# A nanobody against a Blepharisma ubiquitin-like domain

A cysteine lies midway along a helix of the target, a ubiquitin-like domain-containing protein from Blepharisma stoltei. The starting binder, a nanobody, covers it with side chains from all three CDRs.

Target sequence: MRITIEPERTLGIEAISVDPNYDDTIENVMCLISLKITTVSSSELELIYNGRLLPLSTTLDKQNIREGHTLQLKRRRTSCCTLL

Starting nanobody: QVQLVESGGGSVQAGGSLRLSCAASGYTFARYNMGWFRQAPGKEREGVAALITRTGREYYADSVKGRFTVSLDNAKNTVYLQMNSLKPEDTALYYCAAIVFSPDGGSGPFLPHYWGQGTQVTVSA

Predicted complex (target, then binder):
Amino acid sequence: MRITIEPERTLGIEAISVDPNYDDTIENVMCLISLKITTVSSSELELIYNGRLLPLSTTLDKQNIREGHTLQLKRRRTSCCTLL
Amino acid sequence: QVQLVESGGGSVQAGGSLRLSCAASGYTFARYNMGWFRQAPGKEREGVAALITRTGREYYADSVKGRFTVSLDNAKNTVYLQMNSLKPEDTALYYCAAIVFSPDGGSGPFLPHYWGQGTQVTVSA
């Protein structure tokens, strides 16, 4: 199936398309994104669908992600700030 | 600690074939996805192929589809890139990379991409 990856504007990256399978995990989708976006490490990124963070272990099918849907790619907002 | 070692690069004439190897140590293939990337002089690094080790799914850049094949040997903990029908524009430094995520689906800490040192492929007209 084809899905669109829409990066947040601060990433400075244009939208891309990837062609995963329904049973691919979000981790697998992040790997596909890494083939097309090499300027930012996938470890610094996360995927959002319908305003919620997608866990890496779930599948596209379990999240009701289908052909033509759009996922948002955002810079991870993580624990580096919690150590203060 | 993860280490990746590429080998198999060299010089060939256009239309030739090479097989690159990427040997991994420090963890098992069950916990990662593998990618092949390349960088030609003066150009940005680009993705070439990915292997999703859990499912055996293979993904390729449009520029190499039908010519390159990625594969895995679990017994040797080694990923291969078979490159056929090579063209001068395939000349580049080739890297393998690993993306290691937690086996329980992202509950663990982030793991960065691990990169090898690269192996040179030169294709002459």
């Amino acid at each position: 199936m084809r899905i669109t990856i829409e990066p947040e504007r601060t990433l400075g990256i244009e939208a891309i398309s990837v062609d995963p399978n329904y049973d691919d995990t979000i981790e697998n989708v992040m790997c596909l994104i890494s083939l097309k976006i090499t300027t930012v490490s996938s470890s610094e990124l996360e995927l959002i669908y319908n305003g919620r963070l997608l866990p890496l272990s779930t599948t596209l099918d379990k999240q009701n992600i289908r052909e033509g849907h759009t996922l948002q790619l955002k810079r991870r907002r993580t624990s580096c700030c919690t150590l203060l | 600690q993860v280490q990746l070692v590429e080998s198999g690069g060299g010089s060939v004439q256009a239309g030739g074939s090479l097989r690159l190897s990427c040997a991994a140590s420090g963890y098992t293939f069950a916990r990662y996805n593998m990618g092949w990337f390349r960088q030609a002089p003066g150009k940005e690094r680009e993705g070439v192929a990915a292997l999703i080790t859990r499912t055996g799914r293979e993904y390729y850049a449009d520029s190499v589809k039908g010519r390159f094949t990625v594969s895995l040997d679990n017994a040797k903990n080694t990923v291969y890139l078979q490159m056929n029908s090579l063209k001068p524009e395939d000349t580049a430094l080739y890297y393998c990379a690993a993306i290691v995520f937690s086996p329980d689906g992202g509950s663990g800490p982030f793991l960065p991409h691990y990169w090898g040192q690269g192996t040179q492929v030169t294709v002459s007209a």

All structures here are computer models, and every binding effect is predicted from them rather than measured. Numbering is sequential along each chain and follows no antibody scheme.

The cysteine is the target's Cys31. The binder's framework meets target Ser34, Leu35 and Thr38, CDR2 reaches target Asp24, and CDR3 extends toward target Ser43 and Arg76. Each design mutates the working design, the best binder so far.

1. With Pro109Ile in CDR3, the binder ends up with better predicted binding. Proline has no steady contact, whereas isoleucine packs on target Met30 and forms a backbone hydrogen bond with target Leu45, perhaps helped by the amide hydrogen that proline lacks. The pose also shifts, and binder Asp104 gains a salt bridge with target Arg76. This becomes the working design.

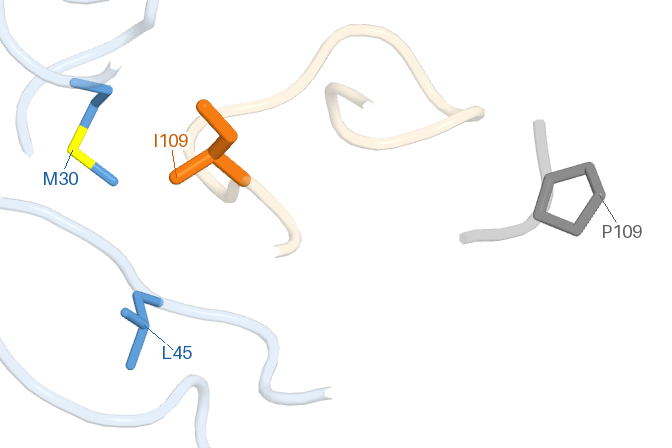
Pro109Ile beside target Met30 and Leu45, with the old binder laid onto the new pose, the old side chain gray, the new one orange and target residues blue. The close-ups each come from a single predicted structure, whose polar contacts are dashed; the description keeps to bonds found in a majority of the models.

2. Ser107Lys/Phe110Arg, both in CDR3, probably leaves the binder holding the target about as tightly. Serine packs on target Leu53, which lysine only grazes, while arginine keeps phenylalanine's packing on target Glu44 and adds a salt bridge. Loss and gain may cancel, and neither mutation is kept.

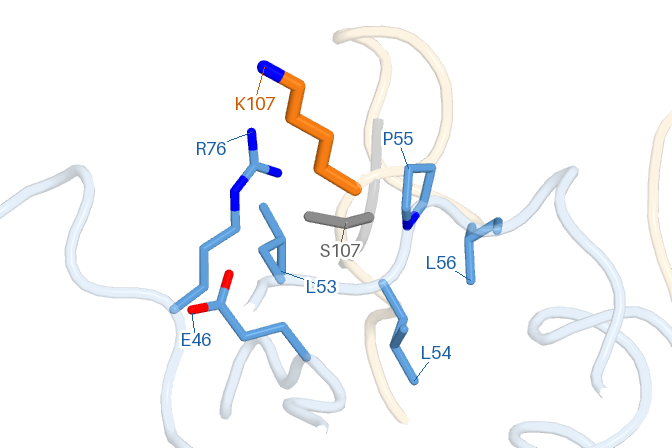
Ser107Lys with target Glu46, Leu53, Leu54 and Leu56.

3. If Gly108Ser/Phe110Asn is made in CDR3, the working design is predicted to be roughly matched. Serine packs on and hydrogen-bonds to target Glu44, where glycine made only faint contacts nearby. Asparagine gives up most of the ring's packing on that glutamate, a possible offset. The working design stands.

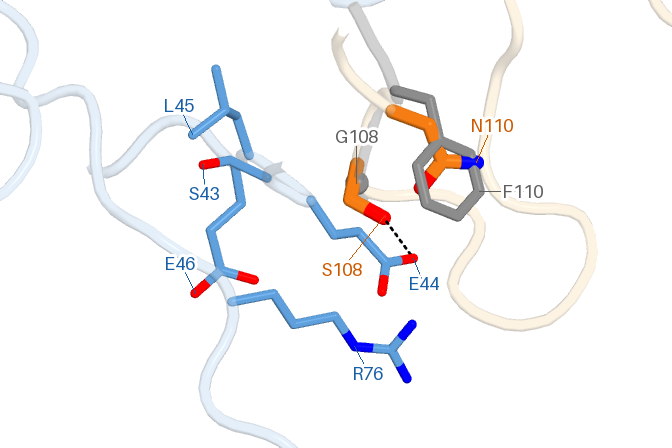
Gly108Ser/Phe110Asn with target Ser43, Glu44 and Leu45.

4. As for Asn33His/Phe110Tyr, predicted binding ends up about the same. In CDR1, histidine keeps the hydrogen bond to target Glu27 but packs there instead of on Cys31. Tyrosine still lies against target Glu44 and adds Ser43. Both largely preserve the old roles, and neither is adopted.

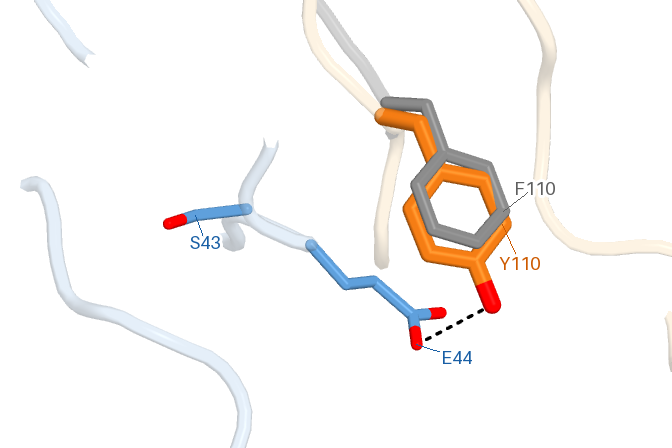
Phe110Tyr with target Ser43 and Glu44.

5. Ile52Gly/Ile109Pro likely leaves binding about as tight. Glycine in CDR2 loses the packing on target Cys31, and the restored proline exchanges target Met30 and Leu45 for Glu44. Binder Tyr59 picks up target Cys31 and Asp24, and binder Phe110 takes over Met30. This may compensate, suggesting that Ile109 is not indispensable, but both isoleucines stay.

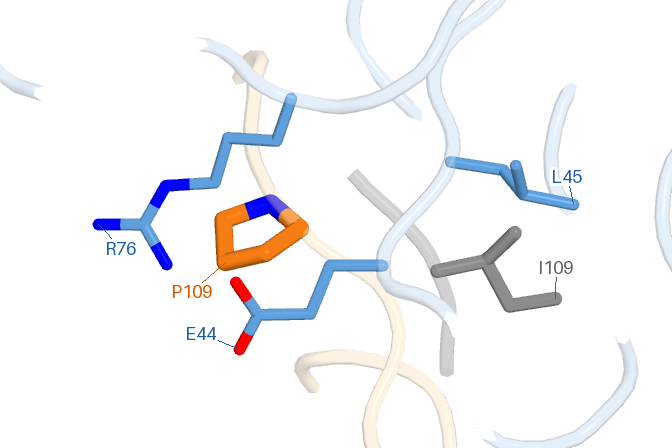
Ile109Pro near target Glu44 and Leu45, with the old binder laid onto the new pose.

6. If Arg57Lys/Phe101Leu is made, the working design is predicted to be far outperformed. Lysine in CDR2 keeps the salt bridge to target Asp24. Leucine in CDR3 retains target Glu27 but drops the ring's contacts with Cys31 and Leu56. Meanwhile, binder Tyr59 gains a hydrogen bond to target Asp24, and binder Ile99 packs on target Ser34. Smaller side chains may let their neighbors settle, though neither mutation can be credited alone. Both enter the working design.

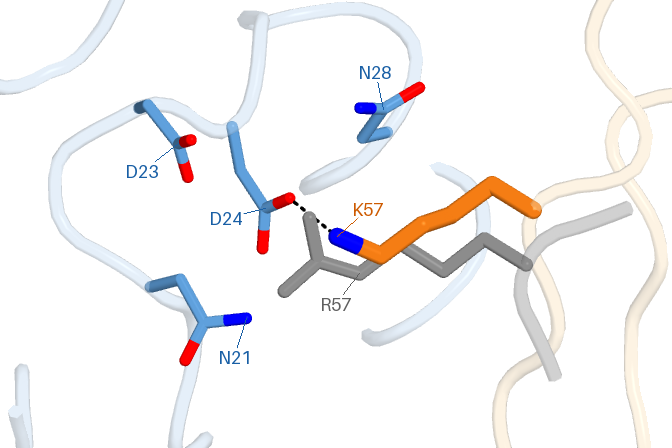
Arg57Lys with target Asn21, Asp23, Asp24 and Asn28.

7. With Asp104Thr in CDR3, the binder ends up far worse in predicted binding. The salt bridge to target Arg76 becomes a hydrogen bond, and binder Ile109 loses target Glu27 and Leu56. The charge pair seems worth more than relief from the like charge of nearby target Glu44. Asp104 stays.

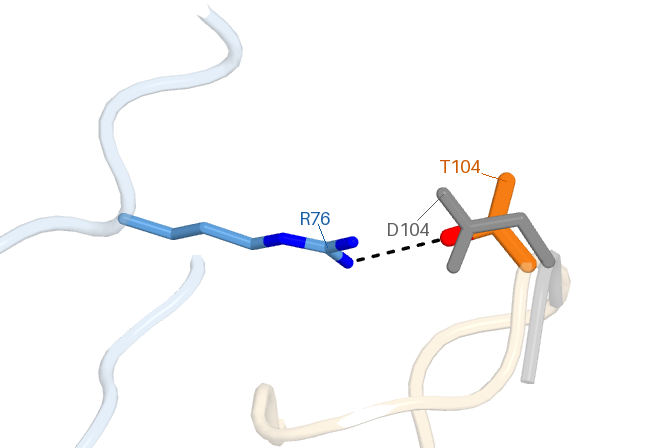
Asp104Thr with target Arg76.

8. Gly106Ser/Leu111Arg, both in CDR3, is expected to leave the binder holding on far less tightly. Position 106 only brushes the target with either residue. Arginine abandons leucine's packing on target Ser34, Ile37 and Leu45 for a salt bridge with Glu44. Vacating that largely nonpolar patch is a plausible cost, and the pair is dropped.

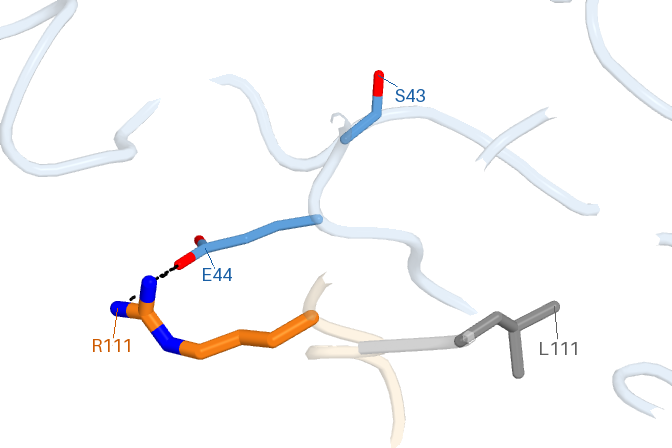
Leu111Arg near target Ser43 and Glu44, with the old binder laid onto the new pose.

9. If Phe110Asn is made alone, the working design remains by far the better predicted binder. Asparagine keeps target Glu44 but loses Ser43, and binder Ile99 comes off target Cys31 and Ser34. Design 3 tolerated this mutation beside Ser108 on an earlier background, so the ring's value appears to depend on its surroundings.

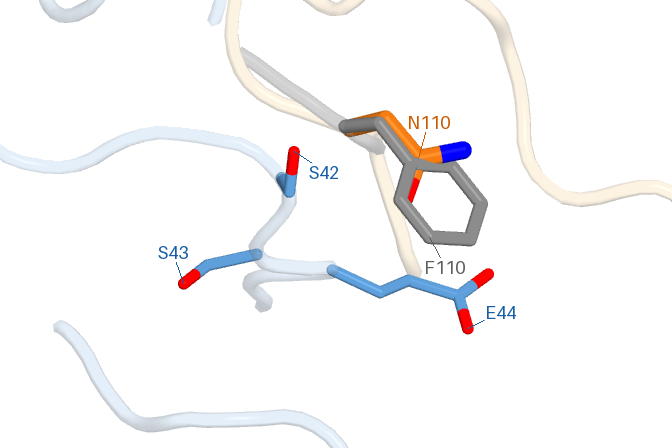
Phe110Asn with target Ser42, Ser43 and Glu44.

10. As for His113Leu in CDR3, predicted binding ends up far worse. Histidine packs on target Ser42, which leucine scarcely reaches, and binder Ile99 again loses the target helix. A polar ring may suit this serine-rich loop better than an aliphatic chain. His113 stays.

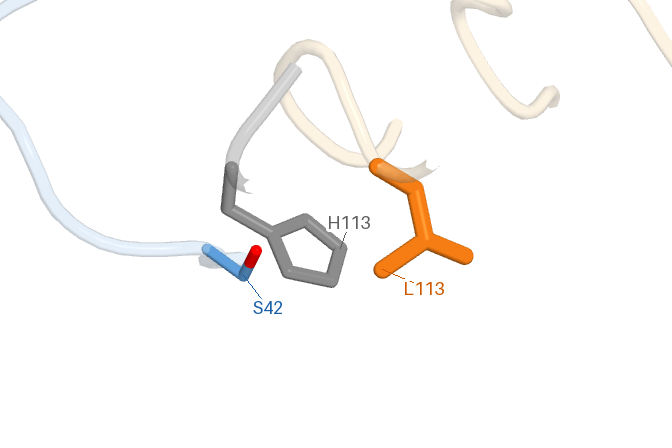
His113Leu near target Ser42, with the old binder laid onto the new pose.

11. Gly106Ser alone probably leaves the binder holding the target far less tightly. Both residues just skim target Leu56 and Arg76, so local contacts do not explain it. Binder Phe37 and Ile99 lose target Ser34, and the loop may need glycine's backbone freedom. Gly106 stays.

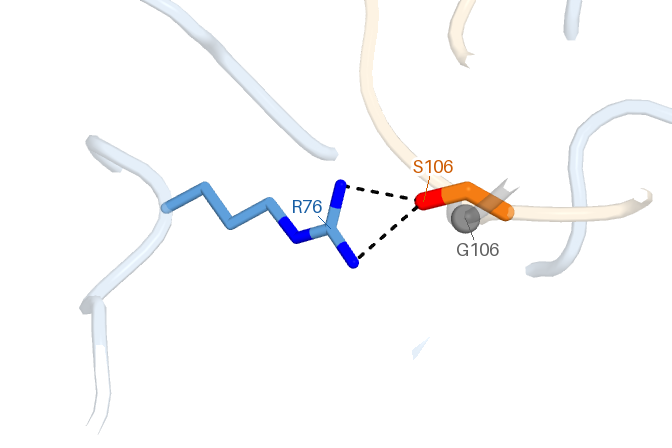
Gly106Ser with target Arg76.

12. If Leu111Arg/His113Leu is made, the working design keeps a large predicted lead. Arginine again trades the target's Ser34, Ile37 and Leu45 for a salt bridge to Glu44, and Leu113 has no steady contact in place of histidine's with target Ser42. Two neighboring supports for CDR3 appear to go together.

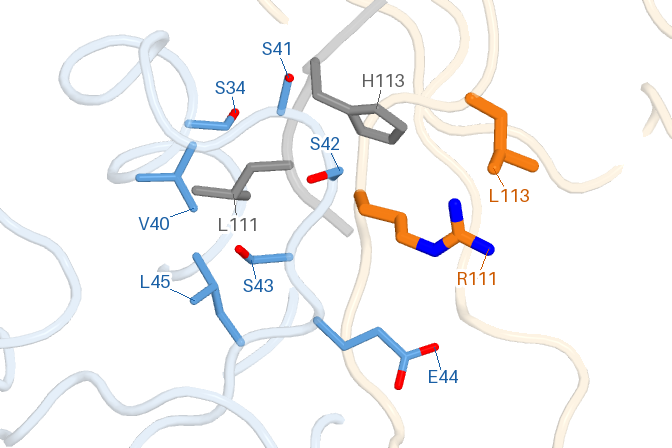
Leu111Arg/His113Leu with target Ser34, Ser42, Glu44 and Leu45.

13. With Thr55Asp/Leu111Arg, the binder ends up far worse in predicted binding. In CDR2, aspartate grazes target Asn28, where threonine had no steady contact. Arginine now lies along target Ser41 to Ser43, hydrogen-bonding to the backbone. These polar contacts seem no substitute for leucine's packing, and neither mutation is kept.

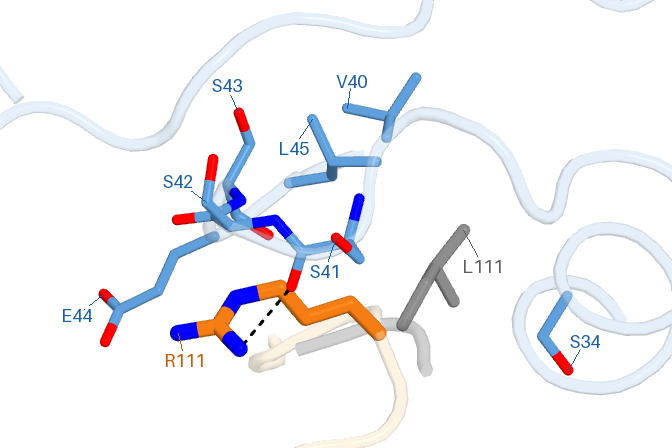
Leu111Arg with target Ser41, Ser42, Ser43 and Leu45.

14. Leu111Arg alone is predicted to leave binding far less tight. Arginine forms the salt bridge with target Glu44 but sits near the like-charged target Arg76, and leucine's packing is gone. This mutation thus suffices for a large loss, and the vacated nonpolar patch is common to all its poses. Leu111 stays.

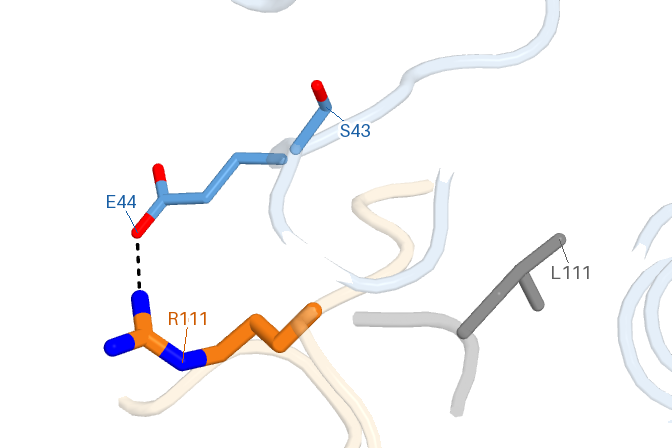
Leu111Arg beside target Ser43 and Glu44, with the old binder laid onto the new pose.

15. If Thr53Pro/Asp104Thr is made, the working design remains far ahead in predicted binding. Position 53 in CDR2 has no steady contact before or after. Threonine at 104 loses the salt bridge and hardly reaches target Arg76, consistent with design 7, although proline's share is unknown.

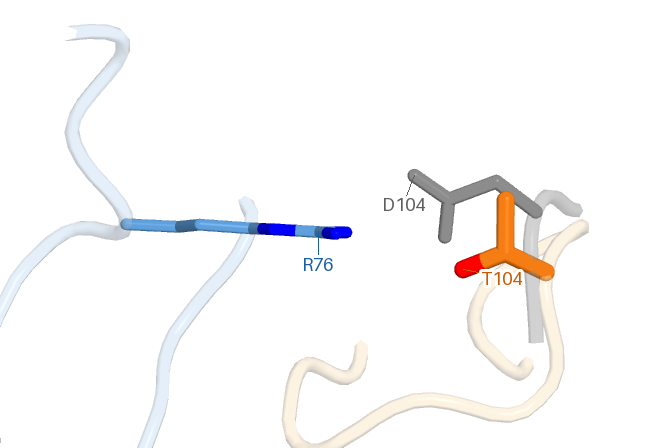
Asp104Thr near target Arg76.

16. As for Gly108Lys/Phe110Ile, predicted binding ends up far worse. Lysine replaces glycine's faint contacts with packing on target Glu44 and Arg76, bringing two positive charges close. Isoleucine keeps target Glu44 but loses Ser43. Repulsion, the missing ring or both may be responsible, and the pair is dropped.

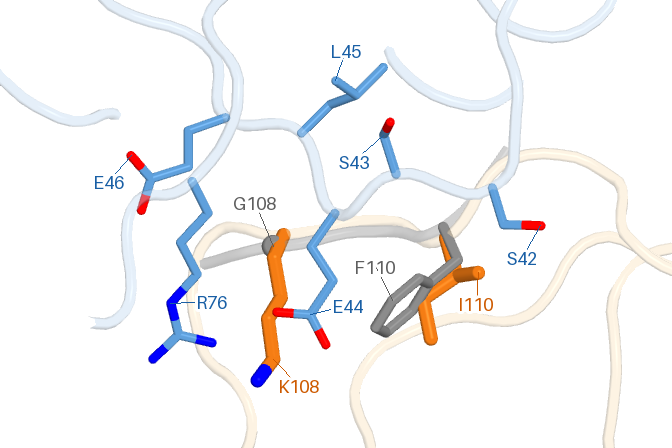
Gly108Lys/Phe110Ile with target Ser43, Glu44 and Arg76.

17. Tyr59Met in CDR2 probably leaves the binder holding the target less tightly. Methionine keeps packing on target Asn28 and Leu32 and adds Cys31, but loses tyrosine's hydrogen bonds to target Asp24 and Asn28. The hydroxyl appears more useful than the new contact, so Tyr59 stays.

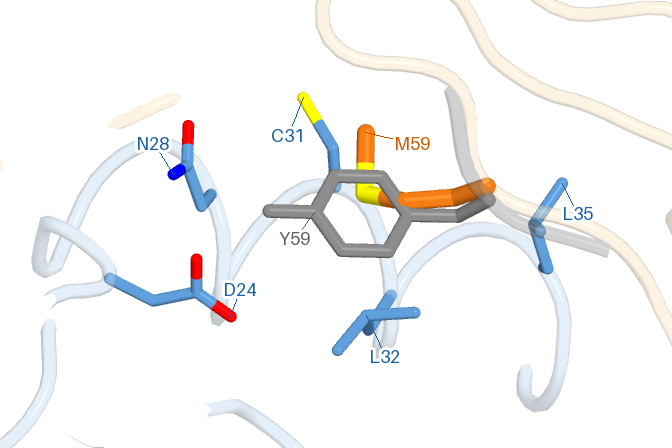
Tyr59Met with target Asp24, Asn28, Cys31 and Leu32.

The best overall is design 6, carrying Arg57Lys/Phe101Leu/Pro109Ile. It is predicted to bind far better than the start, with moderate confidence in the modelled interface.

Final nanobody: QVQLVESGGGSVQAGGSLRLSCAASGYTFARYNMGWFRQAPGKEREGVAALITRTGKEYYADSVKGRFTVSLDNAKNTVYLQMNSLKPEDTALYYCAAIVLSPDGGSGIFLPHYWGQGTQVTVSA

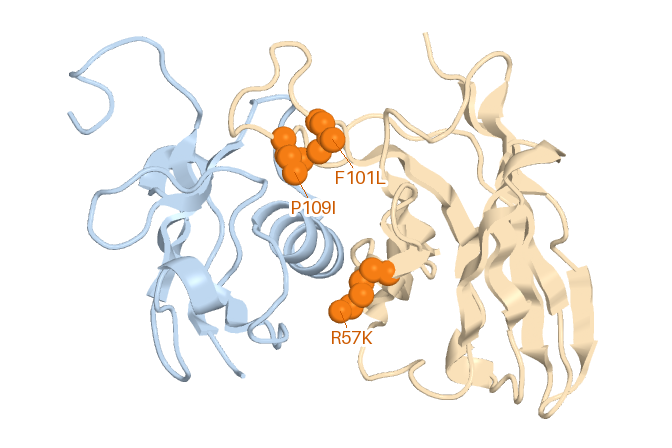
The final complex, with the target pale blue, the binder pale orange and side chains that differ from the start as orange spheres.

Against this target, the predictions favor nonpolar cover for the helix and adjoining strand. Binder Leu111 packs on target Ser34, Ile37 and Leu45, and binder Ile109 on target Met30, with a backbone bond to Leu45. Binder Ile99 covers target Cys31 and Ser34, contacts that slip in many of the weaker predicted binders.

Around this core, they favor an acid at binder position 104 for target Arg76, and a hydrogen-bonding tyrosine at 59 for target Asp24 and Asn28. Lysine at 57 and leucine at 101 are favored as a pair. Binder Phe110 and His113 suit the target loop from Ser42 to Glu44, and position 106 is best left as glycine.

The predictions disfavor arginine at 111, neutralizing Asp104 and possibly a positive charge near target Arg76. No design that adds a salt bridge to target Glu44 improves predicted binding, so it is not worth giving up packing for one.